Engineer: The target is an Lrp/AsnC family transcriptional regulator from Paracoccaceae: MQPDDTDRRILRHWLAEPDLPRADLASRAGVTTATLWRRLERLREGGVIRAERAVIDWRRLGYEVEVSLRFTLDKTNPRAFDEFLDQAREVPEVVGIETFLGRVDVRLNVIARDMAHWQEIYRARILTLPHISDIEALMLVSTIKETEALPL

The starting minibinder is: NRREKLMEIIERYEKILQILWDEFQKMKKSGSPEDQWKARQMFKELYEIYHKLVKEYIREKNKQ

Modelled complex:
Amino acid sequence: MQPDDTDRRILRHWLAEPDLPRADLASRAGVTTATLWRRLERLREGGVIRAERAVIDWRRLGYEVEVSLRFTLDKTNPRAFDEFLDQAREVPEVVGIETFLGRVDVRLNVIARDMAHWQEIYRARILTLPHISDIEALMLVSTIKETEALPL
Amino acid sequence: NRREKLMEIIERYEKILQILWDEFQKMKKSGSPEDQWKARQMFKELYEIYHKLVKEYIREKNKQ
């Protein structure tokens, strides 16, 4: 399904003010409440709205260390990516995994309670992953911008 | 054996990095900008040495 200009307007206002009551969202988007409900249902059925979920600040739950890991894998083994990724997904503290075309092949995003916990994860679960040719661990210092909004 | 010796050295650096990380976090919260910068640089200098040791460990792991 292809979202139209009205759908994009609805989504823009919803993402900017996610706690708006539906009547207020409809008003902001210039539609009736009935139209808003119909459009949202269509966007859900068509997969444009993938999910609605809680967003939790890990740091307030005591995860005070975040690390971005960058890997280059040994590409002489055609199964290197599959084997690495199969094991990497099993690490509970890994909260994001991406692959790239470039010098870096894979990124993992890791959260930990403190430096000691991170170091244990690093030694026991990360450095033991197969097919690592090179690794870089970047300790997060600060997040300057983080938004759920889309440029609609 | 070489790999095991590298890991022993890495573990010693880990303990010092824990202390420097905690100091940097304290200075971010309540230190002057100069104190924050100094604590950051102390962590960074040791972290770079530690990072090189970790890369050497990976190379040894890959050798057989």

Structures and outcomes alike come from computational prediction, with nothing measured in a lab.

The first candidate changes binder W to M at position 21, K to A at 28 and H to Y at 51. What is that likely to do to binding?

Analyst: W21, in the first helix, rests against target V65, M115 and M139, and K28 hydrogen-bonds to the target's V141 backbone. H51, in the second helix, meets target E136. The mutations likely diminish binding greatly, and no reliable complex emerges. Losing the broad tryptophan ring over a hydrophobic patch is one plausible cause.

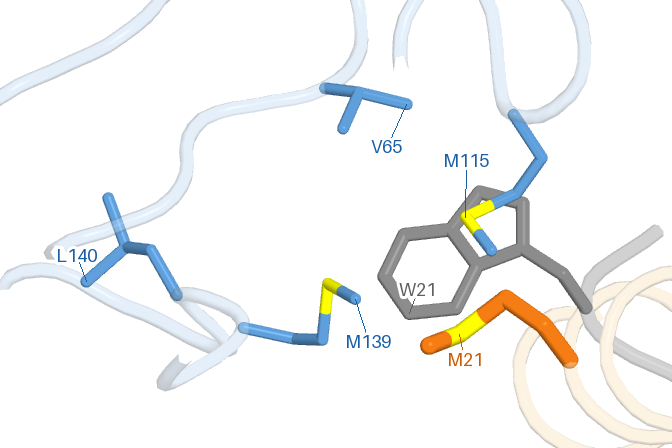
W to M at position 21 beside V65, M115 and M139, with the old side chain gray, the new one orange and target residues blue. Only one of the repeated predictions is pictured each time, with dashes for its possible hydrogen bonds; the text counts only contacts that most of the models share.

Engineer: Would E to D at position 14 with K to R at 61 be preferred over the starting design?

Analyst: E14, in the first helix, touches target Q119 and R123, with a backbone hydrogen bond to the former and a salt bridge to the latter. K61, late in the second helix, bonds to the target backbone at L127 and L129. Neither design is predicted to bind better, so the start remains the working design. D14 and R61 preserve those bonds, probably because each keeps its charge.

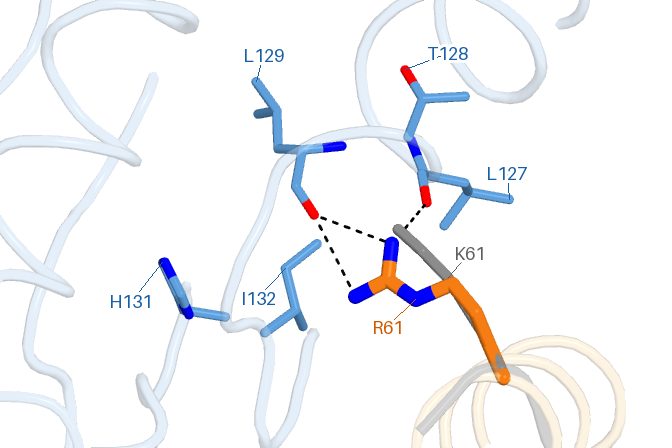
K to R at position 61 near target L127 and L129.

Engineer: Is it true that F to Y at position 24 with K to F at 61 would leave binding unaffected?

Analyst: F24, in the first helix, leans on target V141, while K61 bonds to the loop carrying target L127. No, predicted binding drops sharply. Y24 only grazes V141, and F61, whose ring cannot donate those hydrogen bonds, disengages. Binder K28 also loses its bond, and F43 leaves target M139, suggesting wider loosening.

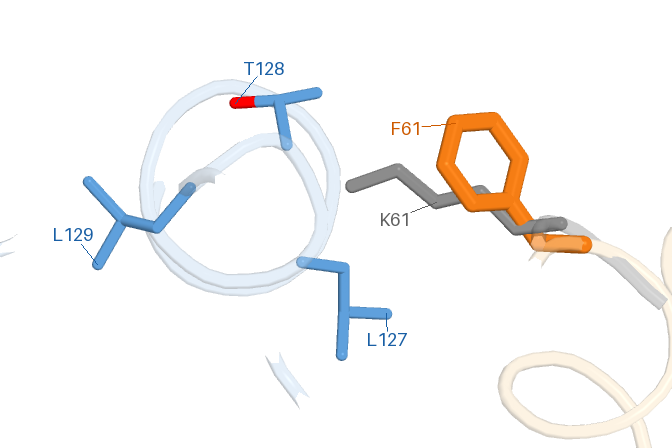
K to F at position 61 near target L127 and L129.

Engineer: Are E to Q at position 14, F to P at 24 and Y to F at 50 expected to increase affinity?

Analyst: E14 pairs with target R123, F24 covers target V141, and Y50, in the second helix, contacts target Y122. No, a decrease is expected. F50 keeps its contact, but Q14 trades the salt bridge for a hydrogen bond and P24 leaves V141. Proline may also distort the helix, since binder Q18, W21 and K28 all lose interactions.

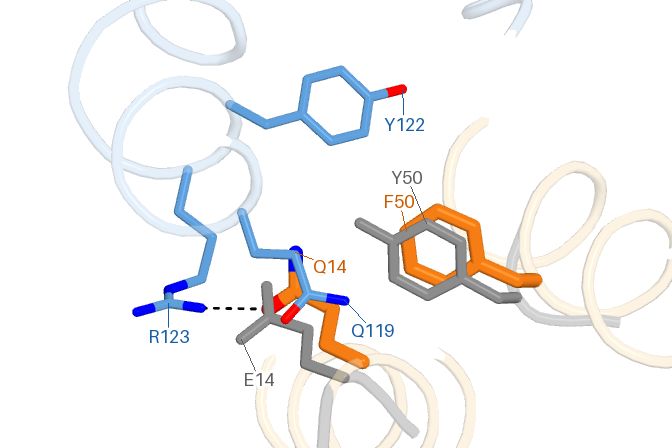
E to Q at position 14 and Y to F at 50, with target Q119, Y122 and R123.

Engineer: Characterise the effect of E to P at position 14 with K to E at 61.

Analyst: E14 holds target Q119 and R123, and K61 bonds to the target's loop. The prediction is strongly unfavourable, with no dependable binding arrangement. Proline removes the acid and disrupts helical hydrogen bonding, while glutamate cannot donate to backbone carbonyls. Either could be responsible.

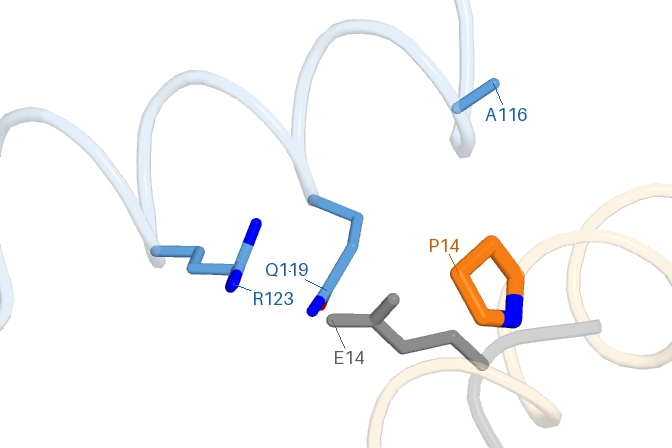
E to P at position 14 near target Q119 and R123.

Engineer: Choose one label, beneficial, detrimental or neutral, for Q to N at position 18, Y to R at 57 and N to I at 62.

Analyst: Q18, in the first helix, touches target M115 and A116 and hydrogen-bonds to Q119. In the second helix, Y57 has no lasting partner and N62 bonds to the target's I132 backbone. Detrimental, and severely so in the prediction, which cannot place the binder with confidence. Asparagine may be too short at 18, and isoleucine lacks the amide of N62.

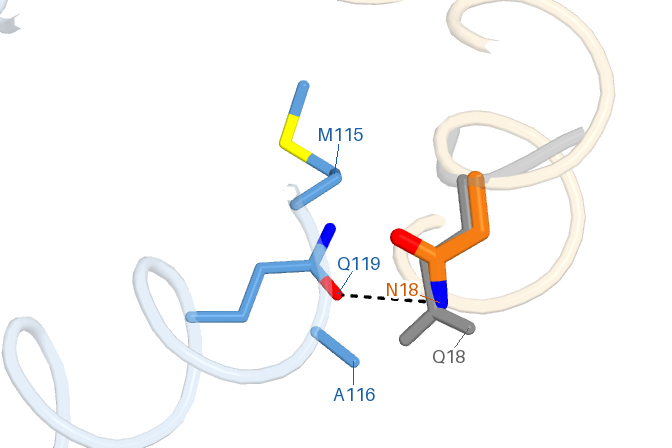
Q to N at position 18 near target M115, A116 and Q119.

Engineer: What are Q to L at position 18, K to L at 28 and Y to H at 47 likely to do?

Analyst: Q18 bonds to target Q119 and K28 to target V141. Y47, in the second helix, bonds to the target's A137 backbone and touches M139. Likely nothing, so the working design stays. L18 still meets target M115 and A116, L28 disengages, and H47 only brushes its partners. The lost hydrogen bonds seem dispensable, unless leucine at 18 compensates.

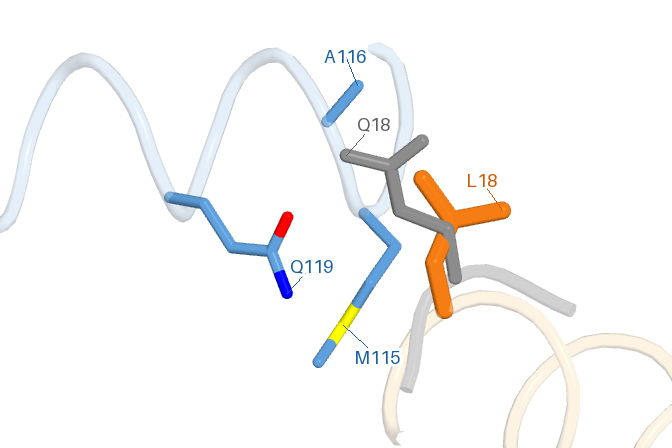
Q to L at position 18 beside target M115, A116 and Q119.

Engineer: Would E to L at position 14, K to I at 55 and Y to H at 57 be preferred?

Analyst: E14 forms a salt bridge with target R123, and K55, in the second helix, forms one with target D134. Y57 is largely free. No, the working design is predicted to bind far better, and the candidate finds no convincing placement. Replacing both charged partners with hydrocarbon is a likely reason.

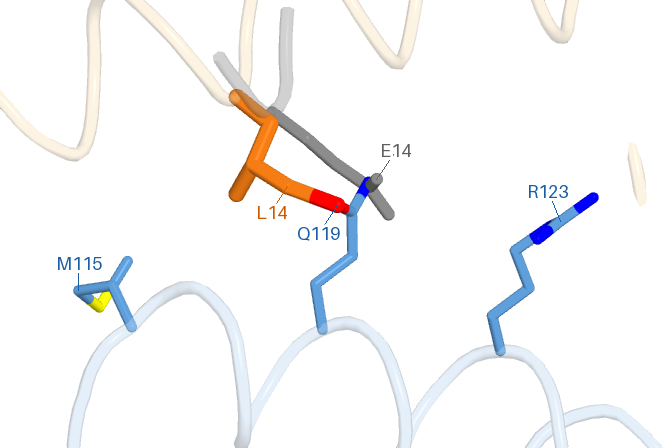
E to L at position 14 near target Q119 and R123.

Engineer: Is it true that F to L at position 43 with H to Y at 51 would leave binding unaffected?

Analyst: F43, in the second helix, sits against target M115 and M139, and H51 against target E136. No, predicted binding falls steeply and the docking becomes uncertain. Leucine may cover the methionines less well, or tyrosine may crowd the target strand. Tyrosine at 51 has now appeared in two heavy losses, though never alone.

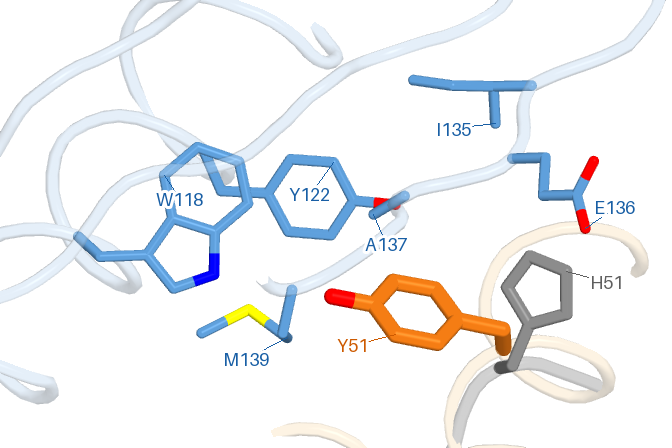
H to Y at position 51 near target I135, E136 and A137.

Engineer: Are E to L at position 14, L to R at 17 and W to F at 21 expected to increase affinity?

Analyst: E14 pairs with target R123, L17 skims target M115 and Q119, and W21 covers the hydrophobic patch. No, a large decrease is expected, without a trustworthy complex. The first helix loses an acid, gains a charge near M115 and has a smaller ring, any of which could contribute.

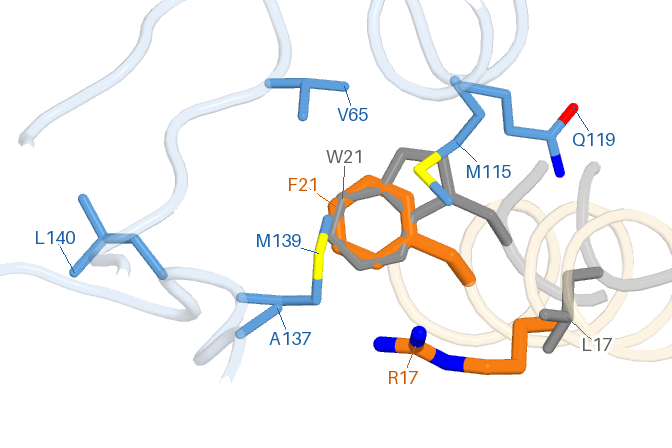
W to F at position 21 and L to R at 17, with target V65, M115, Q119 and M139.

Engineer: Characterise E to K at position 11, E to D at 14 and Y to F at 47.

Analyst: E11 and E14, a helical turn apart, both form salt bridges with target R123. Y47 touches target M139 and bonds to the A137 backbone. Favourable: predicted binding improves, and this becomes the working design. K11 lies against R123 while D14 keeps its salt bridge, so one acid appears sufficient. F47 rests on A137 and M139, and binder H51 gains a bond to the target's I135 backbone. Dropping the hydroxyl may let the helix settle onto that strand, but no mutation is isolated.

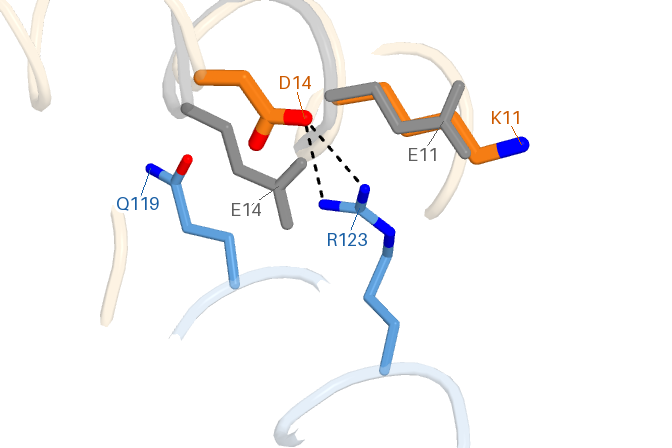
E to D at position 14 and E to K at 11, with target Q119 and R123.

Engineer: Which label fits H to T at position 51 with V to R at 54?

Analyst: H51 engages target I135 and E136, and V54, a turn later, nestles against target Y122 and L127. Detrimental by a wide predicted margin, with no reliable complex. Arginine probably fits badly in valine's small hydrophobic site, and threonine may not reach the strand.

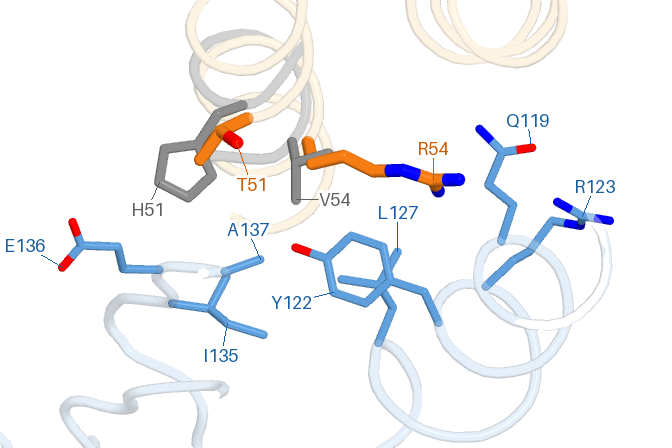
V to R at position 54 and H to T at 51, with target Y122, L127, I135 and E136.

Engineer: What are K to M at position 28 and K to F at 61 likely to do?

Analyst: These lysines bond to the target backbone, K28 at V141 and K61 at L127. The pair likely diminishes binding. M28 hardly reaches V141, and F61 again disengages. Since a neutral candidate also lost the K28 bond, position 61 is the stronger suspect.

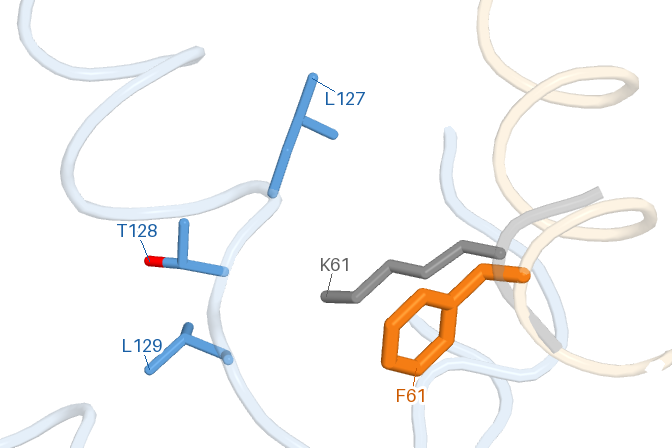
K to F at position 61 beside target L127, T128 and L129.

Engineer: Would F to L at position 24 with F to S at 47 be preferred?

Analyst: F24 covers target V141, and F47 covers target A137 and M139. No, the working design is predicted to bind better. Neither replacement holds a stable contact, so the smaller side chains probably leave hydrophobic surface uncovered.

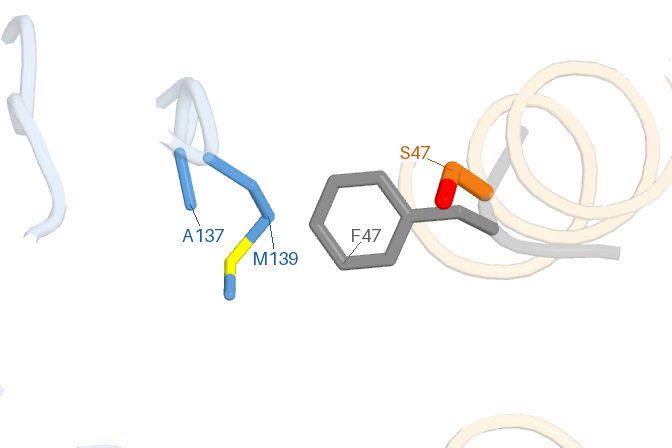
F to S at position 47 near target A137 and M139.

Engineer: Is it true that Q to L at position 18 with H to N at 51 would leave binding unaffected?

Analyst: Q18 touches target M115 and A116 and bonds to Q119. H51 touches target E136 and bonds to the I135 backbone. No, predicted binding rises, and both mutations enter the working design. L18 gives up the hydrogen bond but offers M115 and A116 a nonpolar partner. N51 stays against E136 and bonds to the A137 backbone instead. A compact amide plausibly suits that strand, though the gain belongs to the pair.

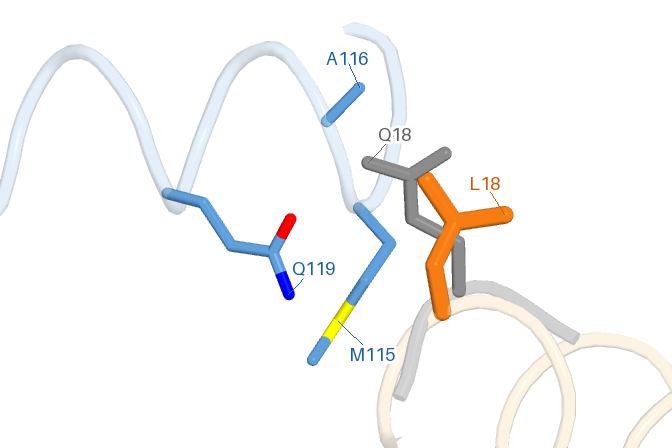
Q to L at position 18 with target M115, A116 and Q119.

Engineer: Are F to Y at position 43 and Y to I at 50 expected to increase affinity?

Analyst: F43 spans target M115 and M139, and Y50 meets target Y122. No, a decrease is expected. Y43 retains only M115, and I50 leaves Y122. Binder W21 also loses target M139, and F24 loses V141. The added hydroxyl may disturb this hydrophobic cluster, while isoleucine may lack a ring's reach.

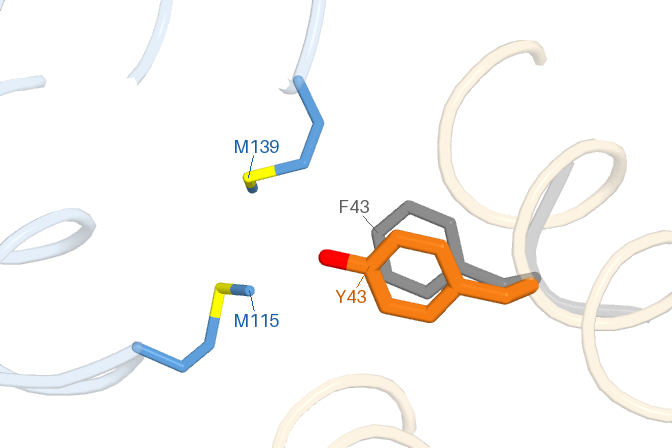
F to Y at position 43 beside target M115 and M139.

Engineer: Characterise F to R at position 43, F to L at 47 and N to D at 51.

Analyst: F43 and F47 flank target M139, and N51 bonds to the target's A137 backbone. Strongly unfavourable in the prediction, with no credible placement. Arginine brings charge to the methionines, leucine offers less surface, and aspartate may be repelled by target E136.

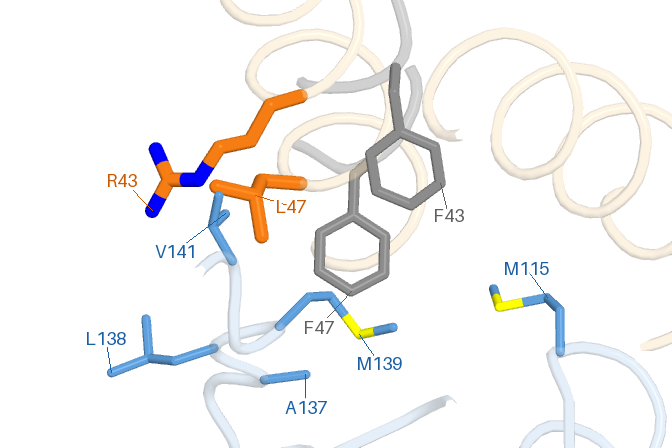
F to L at position 47 and F to R at 43, with target M115, A137 and M139.

Engineer: Which label fits W to Y at position 21, K to L at 28 and K to Y at 55?

Analyst: W21 covers target V65, M115 and M139, and K28 now only grazes target V141. K55 pairs with target D134 and bonds to the I135 backbone. Detrimental, with a large predicted loss. Y21 keeps the same partners and L28 stays marginal. Y55 merely touches D134, and binder F43 loses M139. The missing K55 bonds may explain much of this, although the smaller ring at 21 could also matter.

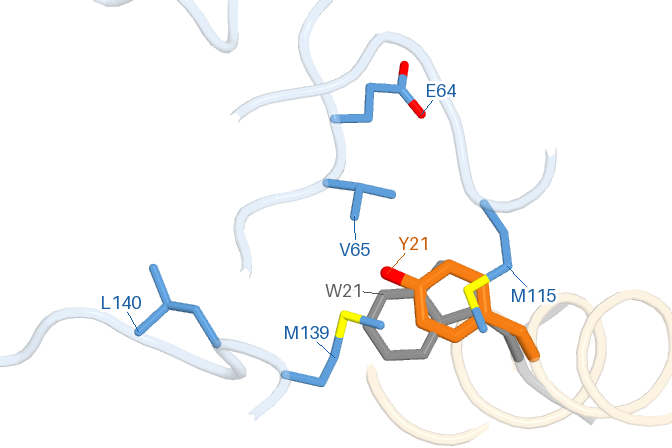
W to Y at position 21 beside target V65, M115 and M139.

Engineer: Which design is best overall?

Analyst: The one carrying K11, D14, L18, F47 and N51, which has a confidently modelled interface and is predicted to bind far better than the start: NRREKLMEIIKRYDKILLILWDEFQKMKKSGSPEDQWKARQMFKELFEIYNKLVKEYIREKNKQ

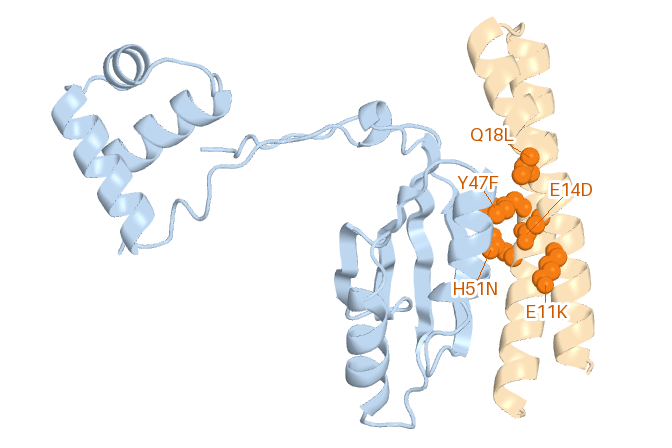
The final complex, target pale blue and binder pale orange, with side chains that differ from the start as orange spheres.

Engineer: What does this target want from a binder?

Analyst: The predictions favor a hydrophobic centre, with binder W21, F43 and F47 around target M139, L18 against M115 and A116, and F24 on V141. Target Y122 is best served by a ring at binder position 50 and a small nonpolar residue at 54.

Around that centre, they favor an acid at binder position 14 for target R123, asparagine at 51 for the strand backbone, and lysine at 55 for target D134. Lysine or arginine at 61 and asparagine at 62 bond to the target's loop. Positions 11 and 28 appear more tolerant.

They argue against prolines in the first helix, smaller or more polar replacements for the central phenylalanines, a smaller side chain at 21, bulk or charge at 51 and 54, and nonpolar replacements at 14, 55 and 61. Because every candidate combines mutations, each single-position preference remains an inference.